A lone arginine sits among the glutamates, aspartates and few hydrophobic side chains of this site on TsaE, a tRNA threonylcarbamoyladenosine biosynthesis protein from Flavobacteriales.

The target sequence: MFFKYHLEEIKAAANYLDKNIQTSIVCFNGPMGSGKTTLISALCSKWNVKDLVSSPTFSIVNQYEILNKGSLFHFDFYRLNSIEEALDIGVEEYLDSGSICLIEWGERIKRLLPENINIVELILEENDFRTLKISHK

The starting design, a minibinder of 64 residues in three helices: MSERFRISLAEIIRLYAAGGARNRSRVARILEGLNEEEKDVAWAALEEILEERRRRQRRRRRGQ

Modelled complex:
């Protein structure tokens, strides 16, 4: 499944994701500067997350509340030193909780990722366009 | 394989299979005390547990 959007059209991209994500665990793949966090923030806004969503670079994980629905966890493994660090912070408990988990740089914990996840790939295009591709693992 | 590593490996497998955040954190700390070759062996041993977890998830989604 593919959706092409301009950076100014982030709300349309978030709407497309909301309609097509089928799993509680979602990995966002793409190079630095591809707009993963911006897209996640827009999706969270569509889901009525009250707080400003930003990259949890130092804490690895941020917890947010979805209005009337419970917790959402946003992970960024960019600065993860080892997979043992992810194990130590209890990443598998989050992944097994049934709560929504939005993951940046999930390849760094590939060994710990369960089956039945959506993967959102961001592909940089010309003139500030992106193509997002949704697949189901 | 040293006796110390063999004991550590058995503990890692037992704790990881038992599950839970506390046991997983203990596994992480034991792993961090191992050298790189020992870590490779330990993760290889854990892969069976990880793969079985993945197989159960596939069966549930297909409406077993």
């Amino acid at each position: 499944m593919f959706f092409k959007y301009h950076l100014e059209e982030i709300k349309a991209a978030a709407n497309y994701l909301d309609k097509n994500i089928q799993t509680s665990i979602v990995c966002f793949n793409g190079p630095m500067g591809s707009g993963k966090t911006t897209l996640i923030s827009a999706l969270c806004s569509k889901w009525n997350v009250k707080d400003l969503v930003s990259s949890p670079t130092f804490s690895i994980v941020n917890q947010y509340e979805i209005l009337n629905k419970g917790s959402l966890f946003h992970f960024d493994f960019y600065r993860l030193n080892s997979i043992e660090e992810a194990l130590d912070i209890g990443v598998e408990e989050y992944l097994d909780s049934g709560s929504i988990c939005l993951i940046e740089w999930g390849e760094r914990i590939k060994r710990l990722l369960p089956e039945n996840i959506n993967i959102v790939e961001l592909i940089l295009e010309e003139n500030d366009f992106r193509t997002l591709k949704i697949s189901h693992k | 394989m040293s006796e110390r590593f063999r004991i550590s490996l058995a503990e890692i497998i037992r704790l990881y299979a038992a599950g839970g955040a506390r046991n997983r954190s203990r596994v992480a700390r034991i792993l961090e005390g191992l050298n790189e070759e020992e870590k490779d062996v330990a993760w290889a041993a854990l892969e069976e547990i990880l793969e079985e977890r993945r197989r159960r998830q596939r069966r549930r989604r297909r409406g077993q």

Every structure and binding outcome here is computed, and none is measured. Mutations are always in the binder, and residues numbered above 64 belong to the target. Each trial is compared with the working design, the best so far.

Does the variant with isoleucine in place of Ser25 and aspartate in place of Glu47 lose affinity? Yes, a loss is predicted. Ser25 hydrogen-bonds to the target's Asp88, which an isoleucine side chain cannot do, while Glu47 only grazes Arg111. The variant cannot be placed reliably, and neither mutation can be blamed alone.

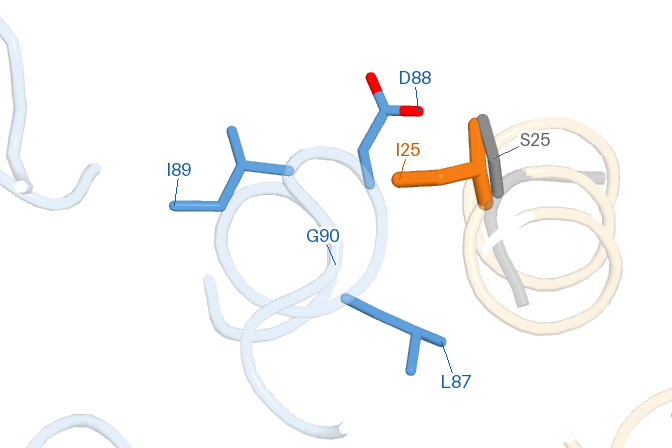
Isoleucine (orange) in place of Ser25 (gray), laid onto the earlier pose, with target residues Leu87 to Gly90 in blue. Each close-up shows one of several predicted models, with close polar atoms joined by dashes; the discussion ignores those that don't recur across predictions.

With tryptophan in place of Tyr16 and alanine in place of Ser25, is binding predicted to drop? Yes, steeply. The mutations remove two hydroxyls, from residues that hydrogen-bond to the target's Glu92 and Asp88 respectively. That may be why no dependable pose emerges.

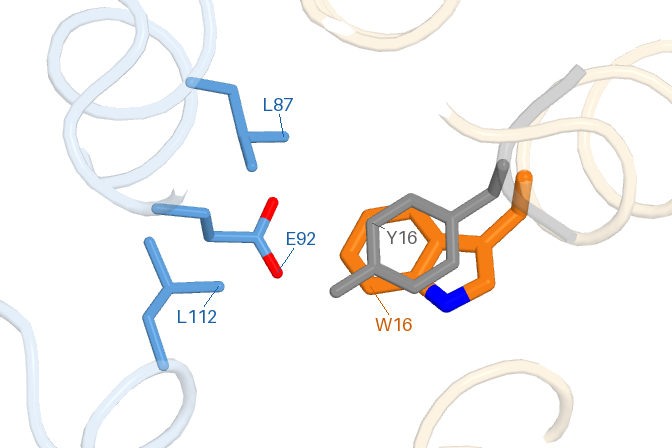
Tryptophan in place of Tyr16, near target Leu87, Glu92 and Leu112.

What do arginine in place of Val27 and tyrosine in place of Leu50 do to complex formation? It is predicted to be strongly disfavoured. Val27 rests against the target's Leu87, and Leu50 against Arg111. Larger side chains may crowd these spots, but the variant's pose is too uncertain to tell.

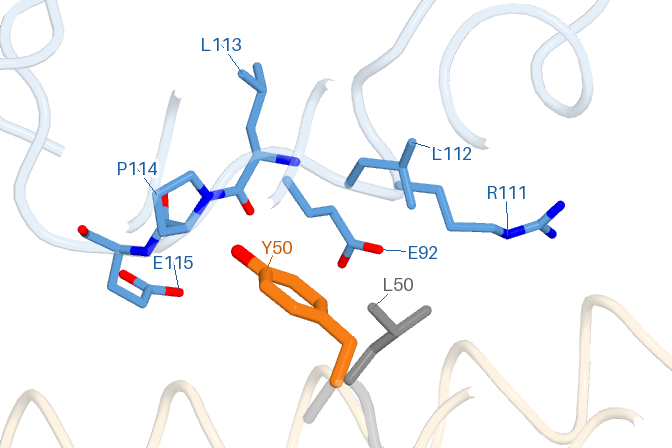
Tyrosine in place of Leu50, laid onto the earlier pose near target Glu92 and Arg111 to Glu115.

How does methionine in place of Glu32 rank against the working design? Far above it in predicted binding. Glu32, on the second helix, lies against the target's Glu84, whereas methionine reaches Glu84, Glu85 and Asp88. A neutral, flexible chain plausibly relieves repulsion while covering more surface. The binder's Lys39 also meets Glu84, and its Arg53 gains a hydrogen bond to the Leu112 backbone. This mutation is carried forward.

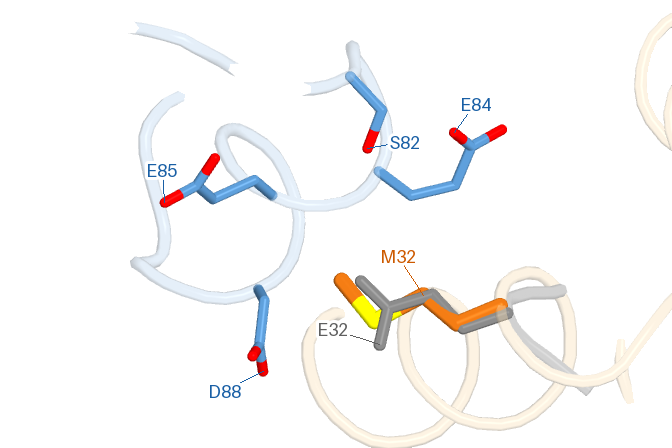
Methionine in place of Glu32, near target Glu84, Glu85 and Asp88.

Does tyrosine in place of Trp43 retain, exceed or fall short of the working design's binding? It is predicted to fall far short. Trp43, on the third helix, touches the target's Ile83, Glu84, Leu87, Arg111 and Leu112 and hydrogen-bonds to Glu84. Tyrosine keeps that bond but loses the hydrophobic partners, suggesting that the broad indole ring fits better.

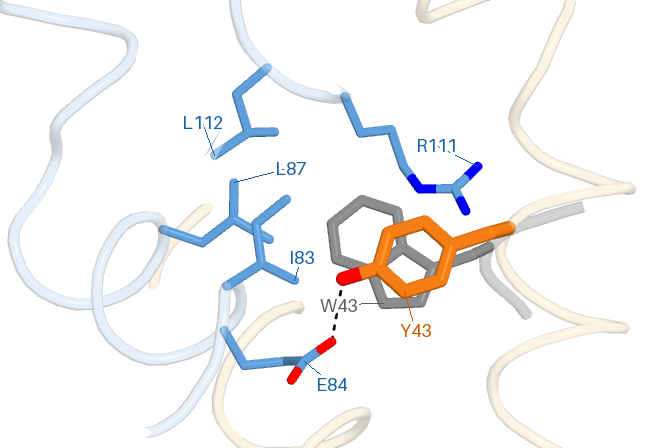
Tyrosine in place of Trp43, among target Ile83, Glu84, Leu87, Arg111 and Leu112.

Is affinity lost with arginine in place of Ser25 and phenylalanine in place of Arg53? Yes, the predicted loss is large. Arg53 forms salt bridges with the target's Glu92 and Asp96, while phenylalanine finds no lasting partner. Arg25, despite its complementary charge, only brushes Asp88, where serine makes a hydrogen bond. Either change could be responsible.

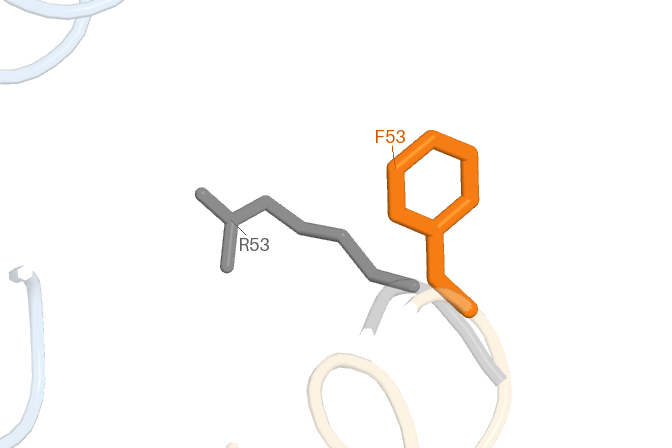
Phenylalanine in place of Arg53, with the old binder laid onto the new pose and no target residue close enough to draw.

Assuming leucine in place of Arg53 and glutamate in place of Arg54, is binding expected to drop? Yes, sharply. Leucine gives up the salt bridges of Arg53. Glutamate loses the hydrogen bond from Arg54 to the target's Arg111 backbone and brings negative charge near Glu115. The pose shifts, plausibly because the third helix no longer complements the acidic surface.

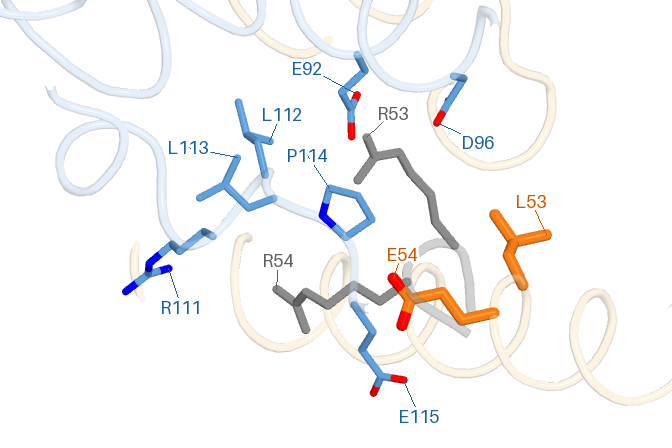
Leucine and glutamate in place of Arg53 and Arg54, near target Glu92, Asp96, Arg111 and Glu115.

How does proline in place of Met32 affect complex formation? The complex is predicted to be much less favoured. Proline hardly reaches the target's Glu84 and leaves Glu85 and Asp88 altogether, and the binder's Lys39 and Trp43 stop packing against Glu84. Lacking a backbone amide hydrogen, proline may also distort the second helix.

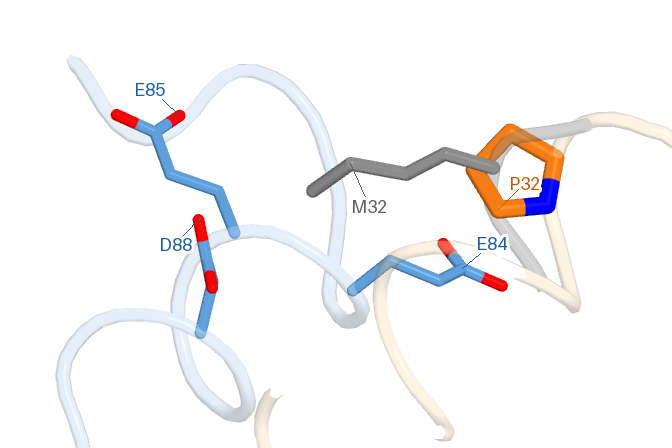
Proline in place of Met32, near target Glu84, Glu85 and Asp88.

Where does the variant with asparagine in place of Gly20 and aspartate in place of Arg54 rank? Below the working design in modelled binding. Gly20, in a loop, has only a glancing contact with the target's Glu93 to lose. Asp54 forfeits the bond to the Arg111 backbone and sits against the like-charged Glu115, making it the likelier cause, though this trial does not isolate it.

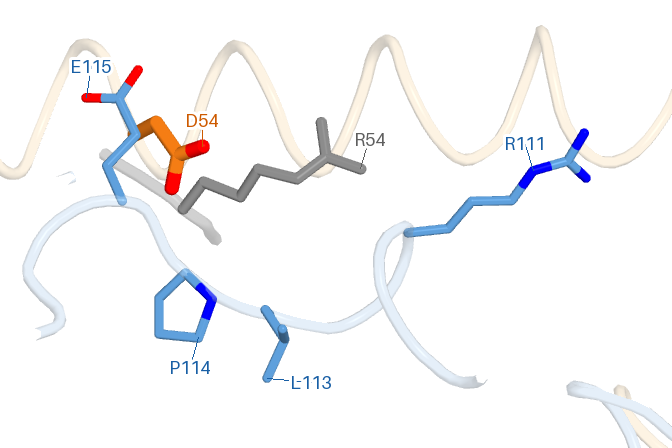
Aspartate in place of Arg54, near target Arg111, Pro114 and Glu115.

With arginine in place of Lys39 and valine in place of Glu48, does binding match, exceed or trail that of the working design? It is predicted to exceed it. Local contacts do not explain this: Arg39 touches the target's Glu84 less than lysine does, and position 48 has no stable partner either way. Elsewhere the binder's Glu47 gains a salt bridge to Arg111 and its Gln57 a hydrogen bond to the Glu115 backbone, while Met32 and Arg53 shed some contacts. Removing a negative charge may help near an acidic target. Both mutations join the working design.

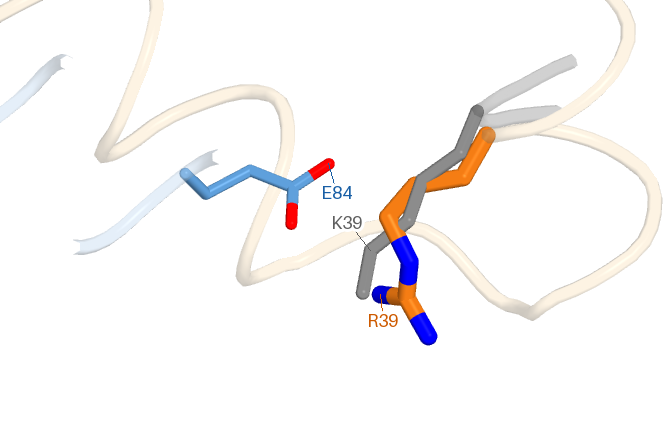
Arginine in place of Lys39, beside target Glu84.

Does isoleucine in place of Leu46 cost affinity? Yes, by prediction it does. Neither side chain holds a contact with the target, yet packing is lost between the binder's Arg24 and Glu92, and between its Gln57 and Pro114. Isoleucine branches close to the backbone and may alter how the third helix sits.

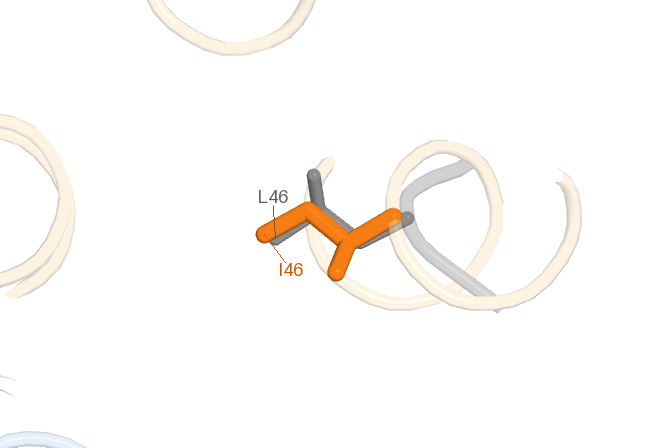
Isoleucine in place of Leu46, with no target residue near enough to show.

Given phenylalanine in place of Arg54, is binding predicted to fall? Yes, by a wide margin. The ring cannot donate a hydrogen bond to the target's Arg111 backbone and makes no persistent contact. The binder's Gln57 and Arg58 also lose contacts with Glu115, so Arg54 may steady this whole stretch.

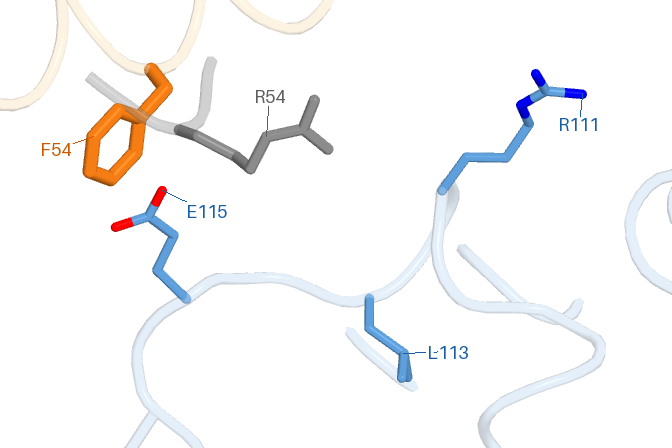
Phenylalanine in place of Arg54, near target Arg111, Leu113 and Glu115.

What follows for complex formation from valine in place of Ser25? It is computed to be heavily disfavoured. Valine merely skims the target's Asp88, and the salt bridge from the binder's Glu47 to Arg111 disappears. With position 25 changed alone, the serine's hydrogen bond to Asp88 looks important, consistent with the paired trials.

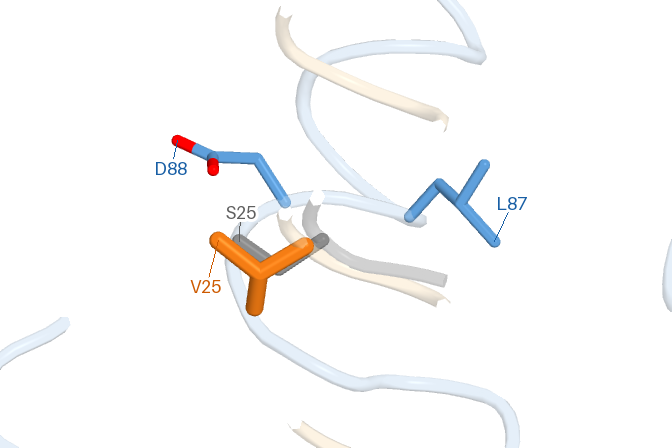
Valine in place of Ser25, near target Leu87 and Asp88.

How does tyrosine in place of Trp43 rank now that the working design carries Arg39 and Val48? Below it in predicted binding. Tyrosine hydrogen-bonds to the target's Glu84 and this time reaches Ile83 and Leu87, but it again misses Leu112. The pose shifts, and the binder's Arg24 loses its salt bridge to Glu92. The smaller ring seems to settle in at the expense of other contacts.

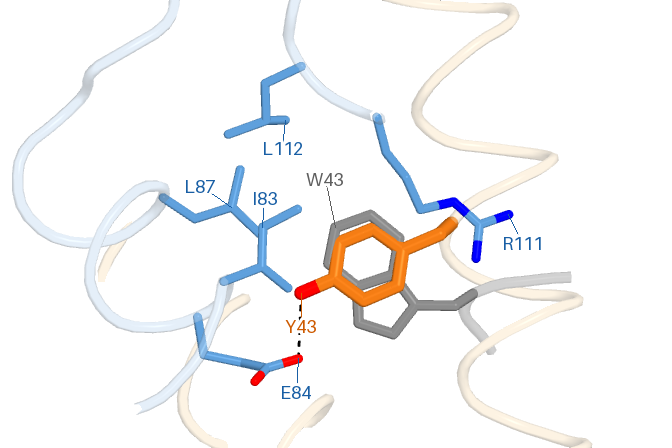
Tyrosine in place of Trp43, with target Ile83, Glu84, Leu87, Arg111 and Leu112.

Do phenylalanine in place of Met1 and aspartate in place of Ala44 retain, exceed or fall short of the working design's binding? They fall short in the prediction. Position 1 has no steady partner before or after, while Asp44 adds a salt bridge to the target's Arg111. The binder's Gln57 trades Glu115 for Asp96, but the contacts offer no clear explanation, and an added salt bridge evidently guarantees nothing.

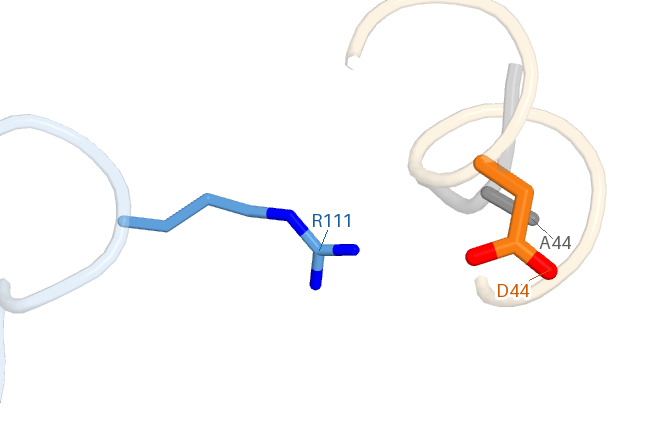
Aspartate in place of Ala44, beside target Arg111.

Does the variant with alanine in place of Arg54 lose affinity? Yes, a great deal is predicted to be lost. Alanine still touches the target's Glu115 but lacks the bond to the Arg111 backbone. Since it adds neither bulk nor negative charge, the losses at this position probably share a cause: the absence of arginine's long, positive, hydrogen-bonding side chain.

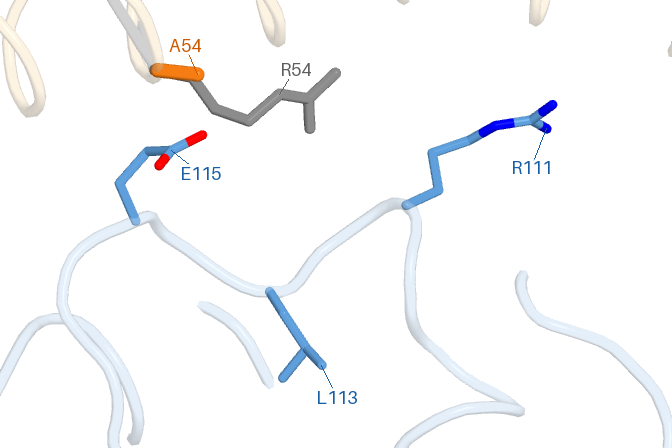
Alanine in place of Arg54, near target Arg111, Leu113 and Glu115.

The best design overall carries Met32, Arg39 and Val48 and is predicted to bind far better than the start: MSERFRISLAEIIRLYAAGGARNRSRVARILMGLNEEERDVAWAALEVILEERRRRQRRRRRGQ

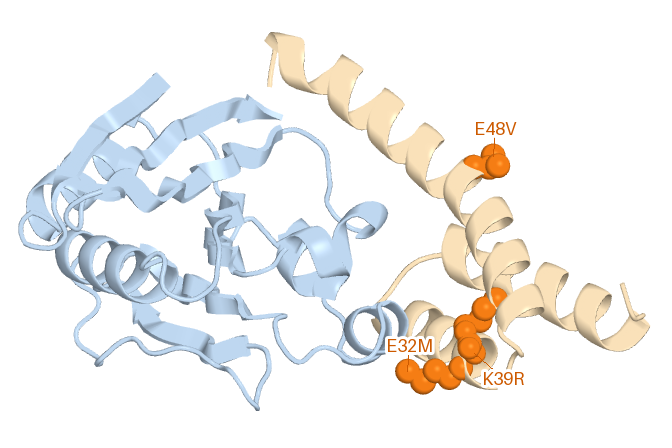
The final complex, with the target pale blue, the binder pale orange and the side chains that differ from the start as orange spheres.

The predictions favour a binder that meets this acidic site with hydrogen-bond donors, well-placed arginines and some hydrophobic cover. On the second helix, that means a small hydroxyl at position 25 for the target's Asp88 and a neutral, flexible chain at 32 over Glu84. On the third, it means tryptophan at 43 against Ile83 and Leu112, and arginine at 54 for the Arg111 backbone. The binder's Tyr16 and Arg53 at Glu92, its Val27 on Leu87, and Arg39 with Val48 also appear worth keeping, though they are tested only in paired mutations. The predictions argue against acidic side chains facing the target's Glu84 or Glu115, proline at 32, a smaller ring at 43, and treating a residue without target contacts, such as Leu46, as free to change.